# Substitutions in a minibinder against RsfS

This site on the ribosomal silencing factor RsfS, from Candidatus Stercoripulliclostridium, poses a problem of mixed chemistry. Aromatic and aliphatic side chains lie among charged groups and exposed backbone. A partner has to cover the greasy surface while replacing the hydrogen bonds that polar atoms would otherwise make with water.

Target sequence: MEALALTELIYKVLDDKQGGDIEVVELGQSEIADYFVIATGKNFNHVRALAEEVEDKLAAQGVLATRREGLREGRWVVIDYDNVIVHIFSADTREFYCLEKLWKSRNTKSASDSKSE

Starting binder, a helical protein of 85 residues: PSREEQMIEITGQIMAIALDMPAGNRGAARELYFLLIDILTLIQAGEYEKLPGVVREMEAVAEKVKDPDSKRRVQERLRLLRALV

Co-folded model of the target and the binder:
Amino acid sequence: MEALALTELIYKVLDDKQGGDIEVVELGQSEIADYFVIATGKNFNHVRALAEEVEDKLAAQGVLATRREGLREGRWVVIDYDNVIVHIFSADTREFYCLEKLWKSRNTKSASDSKSE
Amino acid sequence: PSREEQMIEITGQIMAIALDMPAGNRGAARELYFLLIDILTLIQAGEYEKLPGVVREMEAVAEKVKDPDSKRRVQERLRLLRALV
């Protein structure tokens, strides 16, 4: 499945399962992935439920994750679909790291930022 | 900034470098990315005793980076991170 189409499917699955503050970050020419999809769960049970629903719906489409991290703890689940990486946070964890700002700032700056740092 | 805040900031800087690595570094970039997630997860869990081992893994992965500028920038920040863990 093409990366944008996969991103849109993941967004829909998360939204249908009541995922909060769902964001898509287009990474451009990154070696890591083409897109991040970021969502918030209300608590660790909801974070796990969101992650499981994404995996279940995508598996029904024949799309399997190559890697999954953090499911047991339910604070920060990462699901690797190669060109799309899904990040599902509890609210505290999302605020604690502020990584979304880093990812968005990088995306905004990459065209004009030539310095290391 | 606290020791924890410094570790998080440096980890974020390495993450930004990994995201911007040029073509040909996908394996190393992705390995670093997931190890950086491990660093952040351990910091939040208060499991600081496990951080030195993950930093050593990242140092080994950094040696695999083909782009000299990216390698230098990651290794510089790993030295700072190692001093904090």

All structures here are computed, and every verdict on binding comes from calculation, not measurement. Each variant makes one substitution in the incumbent, the best design so far, and is compared with it. Residues belong to the binder unless assigned to the target.

## The faces of helices 1 and 2

How does F34A, in the middle of helix 2, affect the complex?

Result: Predicted affinity falls sharply. F34 lies against R67, V78 and D80 on the target's strands, whereas alanine only grazes R67. Although R30 gains a salt bridge to target D82, that apparently cannot replace the surface the ring covers.

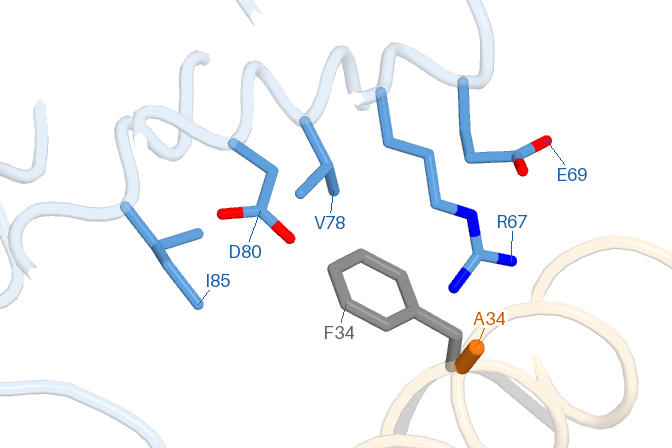
F34A near target R67, V78 and D80, with the old side chain gray, the new one orange and target residues blue. Here and below, any dashes link polar atoms that lie close in one sampled model; the description keeps to bonds found in a majority of the models.

What follows from M15T in helix 1?

Result: It is predicted to be harmless but no improvement, so methionine stays. M15 touches target L102 and W103, while the shorter threonine keeps only L102. Meanwhile F34 picks up target I85. The tryptophan contact seems dispensable.

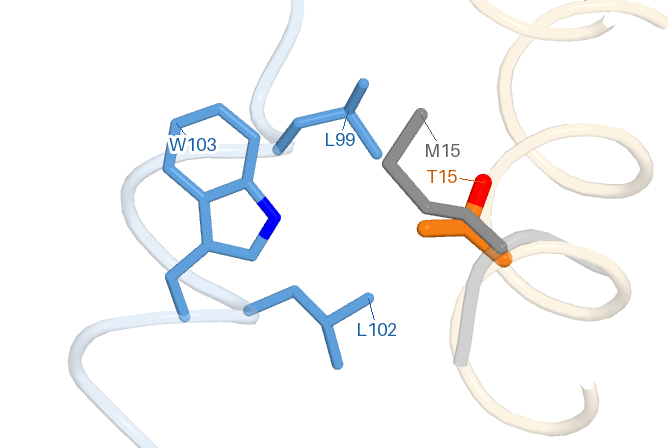
M15T beside target L99, L102 and W103.

What does R26Q do at the start of helix 2?

Result: The modelled interaction gets weaker. Glutamine keeps arginine's contacts with target E31 but drops the hydrogen bond to the backbone of target D82. Neighboring N25 also loses its backbone bond to target E31. Arginine's reach probably helps tie these target loops to the binder.

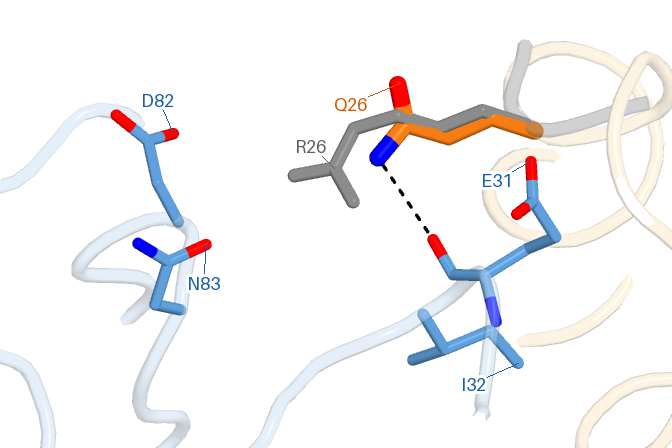
R26Q near target E31 and D82.

How does Y33Q fare, further along helix 2?

Result: It is predicted to diminish binding. Y33 nestles against target I32, F36 and H87 and hydrogen-bonds to the histidine. Glutamine retains only I32. Tyrosine likely suits this spot because it combines a broad ring with a polar tip.

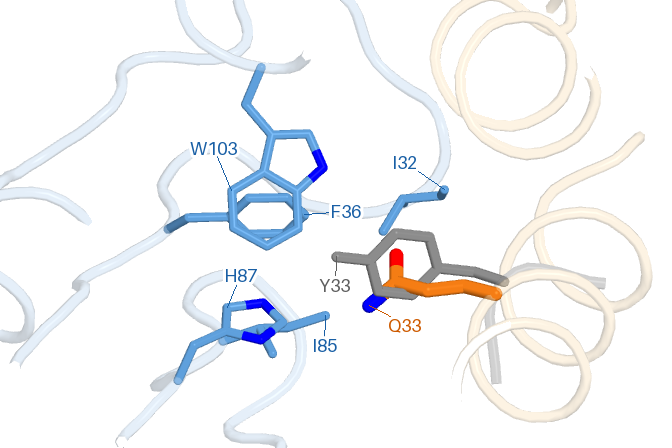
Y33Q among target I32, F36 and H87.

What happens with R30Y, also in helix 2?

Result: The modelled interaction gets much weaker. R30 forms a salt bridge with target D80, hydrogen-bonds to the backbone of target I32 and D82, and leans on I32. Tyrosine touches and hydrogen-bonds to D80 but loses the rest, and the backbone bonds from N25 and R26 to target E31 disappear. New packing by M15 and A29 does not appear to make up for this polar network.

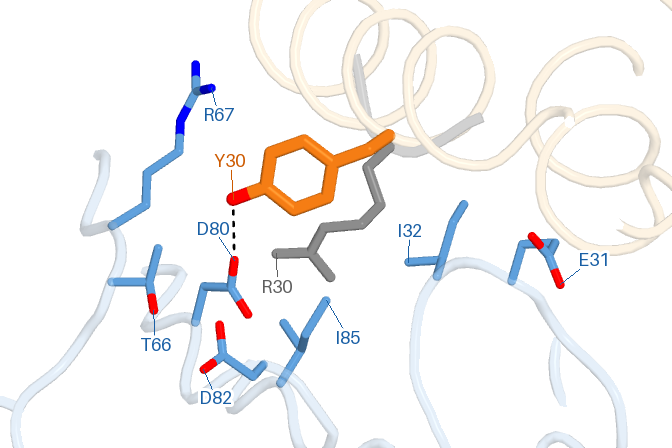
R30Y near target I32, D80 and D82.

## Helix 4

What is the effect of R72Q?

Result: Predicted affinity holds steady, and the incumbent stays. Neither side chain makes a lasting contact with the target, which probably explains why the charge matters little.

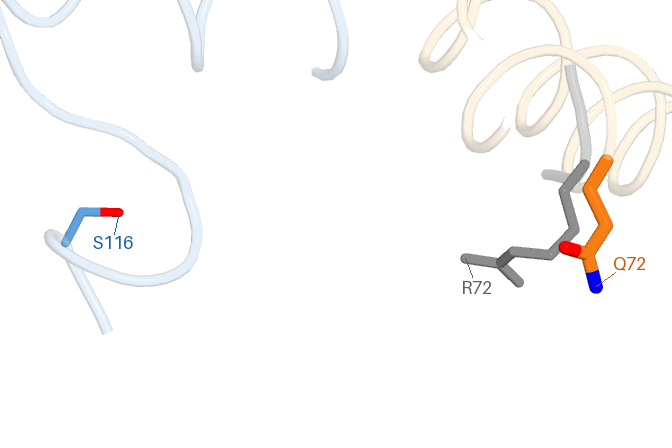
R72Q with target S116.

And R73I, next door?

Result: This substitution is predicted to be neutral and is not kept. Arginine only brushes E117 at the end of the target chain, and isoleucine finds no steady partner, so little seems to be at stake.

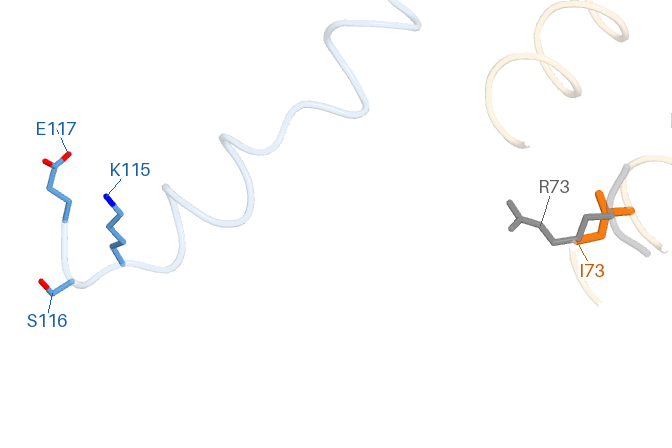
R73I with target K115, S116 and E117.

## Helix 2 and the start of helix 1

What does T41R do, late in helix 2?

Result: It is predicted to boost binding, and this variant becomes the incumbent. Threonine hardly reaches target W76 and Y97. Arginine lies along target E69, forms a salt bridge with it and hydrogen-bonds to the backbone of target E69 and W76. Its positive charge may also ease the repulsion between that glutamate and the binder's nearby D38.

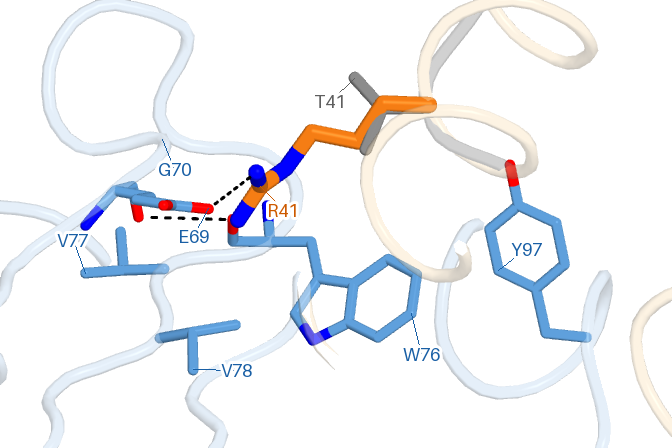
T41R near target E69, W76 and Y97.

How does L40F compare with the incumbent, which now carries R41?

Result: The modelled interaction is about as strong, so leucine stays. Both residues rest against target W76, Y97 and L99 and make a backbone hydrogen bond to Y97. This hydrophobic patch appears to accept either shape.

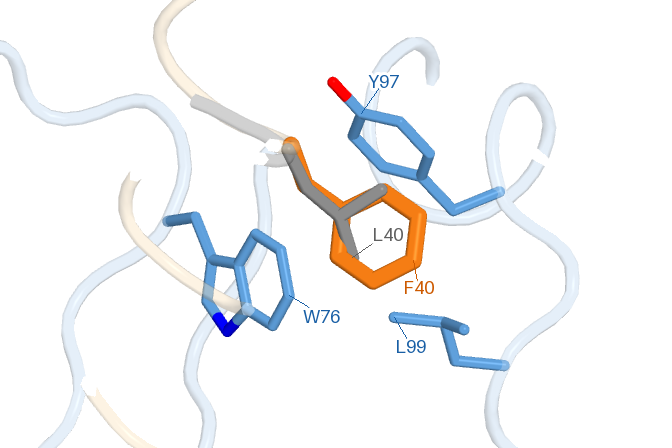
L40F against target W76, Y97 and L99.

What comes of E4G, early in helix 1?

Result: It is predicted to be harmless, without displacing the incumbent. Neither residue has a steady target contact. Glycine generally destabilizes helices, but no such cost shows in this outcome.

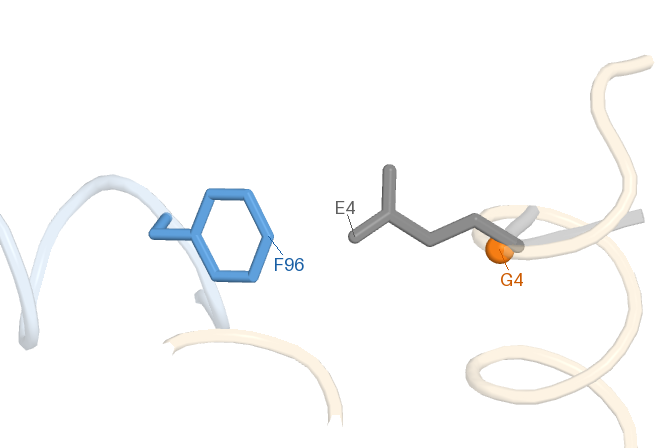
E4G with target F96.

Back in helix 2, what does F34N do?

Result: It is predicted to diminish binding greatly. Asparagine still meets target R67 but gives up V78 and D80. R26 also loses its bond to the backbone of target D82, and R41 its salt bridge to target E69. Together with F34A, this suggests that the position needs a large nonpolar surface, despite the charges around it.

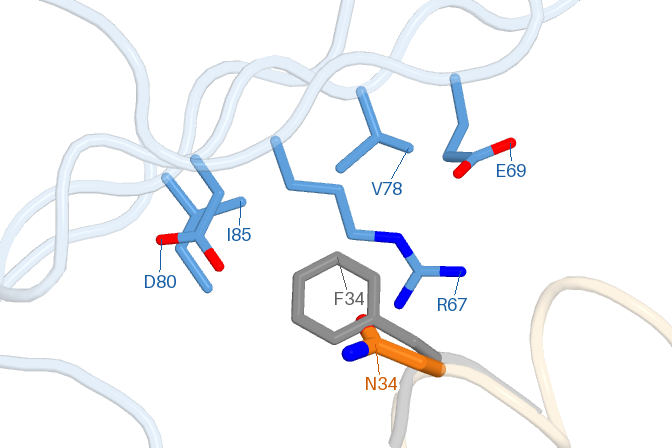
F34N near target R67, E69, V78 and D80.

How does R30Q change things?

Result: Predicted affinity falls steeply. Glutamine only skims target I32 and D80, losing arginine's salt bridge and hydrogen bonds. N25 loses its bond to target E31, and R26 its links to target D82. Since neither tyrosine nor glutamine can stand in, the site probably depends on arginine's combination of length, charge and hydrogen-bond donors.

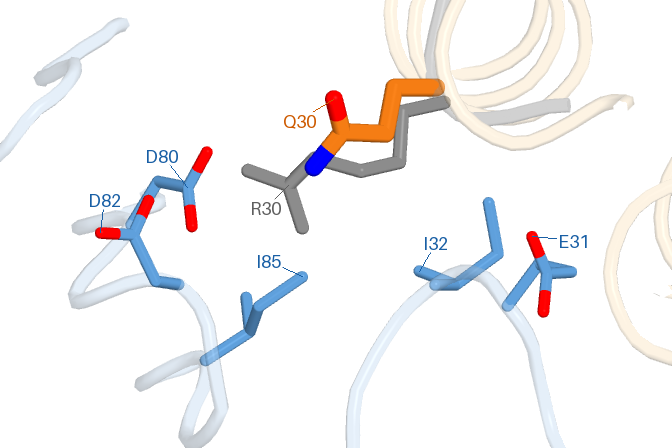
R30Q near target I32, D80 and D82.

## Helix 1 and other positions around the site

What is the outcome of A18V in helix 1?

Result: Predicted affinity is essentially unchanged, and alanine stays. Valine turns a glancing contact with target I32 into closer packing, while R26 loses a salt bridge to target D82. The effects may cancel, or both may be small.

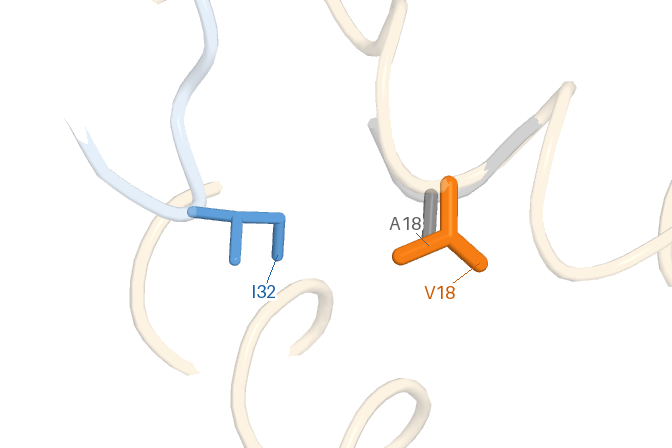
A18V beside target I32.

What about R73E, a charge reversal in helix 4?

Result: The modelled interaction gets neither stronger nor weaker, and the incumbent stands. Arginine here just grazes target D113, and glutamate has no steady contact. As with R73I, the position seems too peripheral to matter.

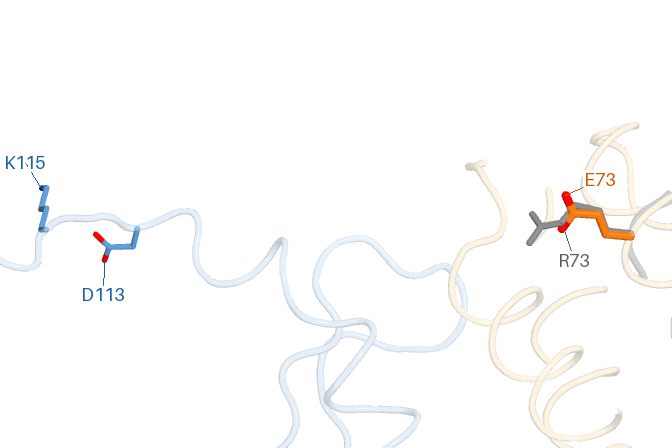
R73E with target D113 and K115.

What does the same reversal, R41E, do in helix 2?

Result: It is predicted to be harmful, so R41 remains. The salt bridge to target E69 and the bonds to the target backbone vanish, leaving faint contacts with target G70, W76 and Y97. Glutamate cannot donate those bonds and is probably repelled by E69. Like threonine, it lacks what arginine offers this spot.

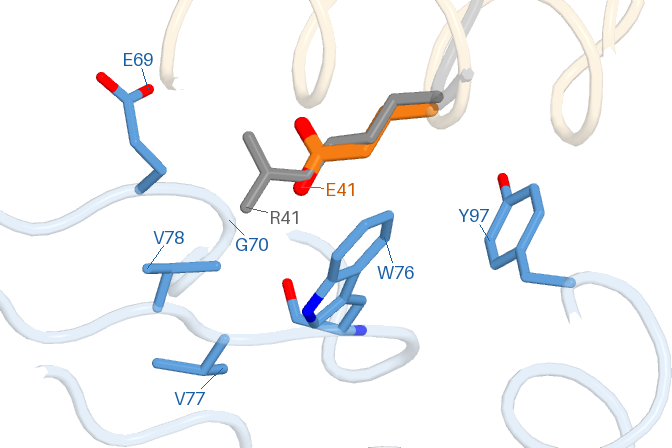
R41E near target E69, G70, W76 and Y97.

How does G12K, in the middle of helix 1, fare?

Result: Predicted affinity rises, making this variant the incumbent. Glycine scarcely meets target L102. Lysine lies across target L99 and L102 and hydrogen-bonds to the backbone of target Y97, although R26 loses a salt bridge to target D82. Lysine's hydrocarbon stem plausibly fills a gap beside the leucines while its amine finds a polar partner.

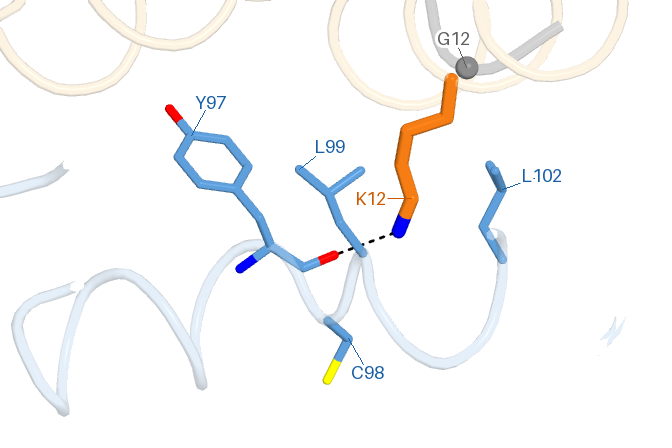
G12K near target Y97, L99 and L102.

What does D20L do at the end of helix 1?

Result: It is predicted to leave binding much the same and is not adopted. Aspartate forms a salt bridge with target R106 and touches target A111. Leucine instead rests against R106, and M15 loses contact with target L99. The salt bridge seems replaceable, perhaps because packing compensates for it.

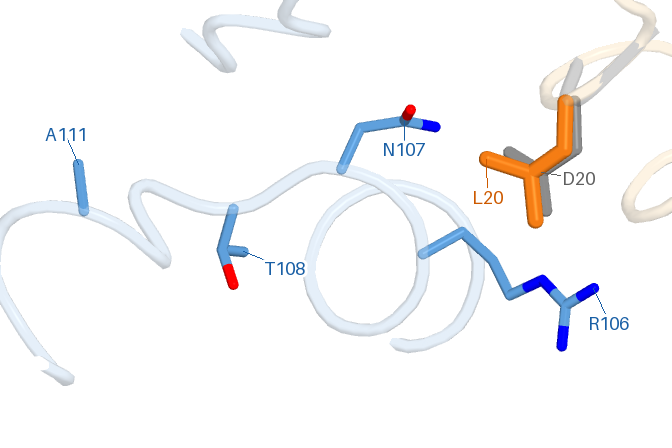
D20L near target R106 and A111.

## The whole interface

The best design carries T41R and G12K. Its modelled interaction is far stronger than that of the starting binder, and its interface is predicted with confidence.

Final sequence: PSREEQMIEITKQIMAIALDMPAGNRGAARELYFLLIDILRLIQAGEYEKLPGVVREMEAVAEKVKDPDSKRRVQERLRLLRALV

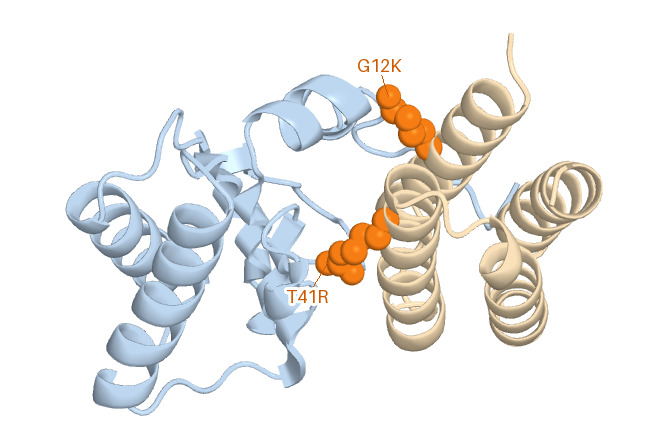
The final complex, with the target pale blue, the binder pale orange and the side chains of K12 and R41 as orange spheres.

The predictions favor a helix 2 that matches the target's chemistry along its length. Arginines at 26 and 30 engage the target's acidic residues and backbone around E31, I32, D80 and D82. Tyrosine at 33 meets target F36 and H87, and phenylalanine at 34 covers target V78 and its neighbors. Positions 30 and 34 are the most sensitive of those tested.

The predicted gains come from long, positively charged side chains placed where short residues scarcely reached the target: arginine at 41 beside target E69, and lysine at 12 beside target Y97, L99 and L102. Position 40 accepts leucine or phenylalanine, and positions 15, 18 and 20 tolerate the alternatives tried. I8, L19 and I37 supply further hydrophobic contacts but remain untested.

The predictions argue against removing the rings at 33 and 34, replacing the arginines at 26 and 30 with neutral residues, or putting an acid at 41. They show nothing gained from the substitutions at 4, 72 and 73, which have little or no contact with the target.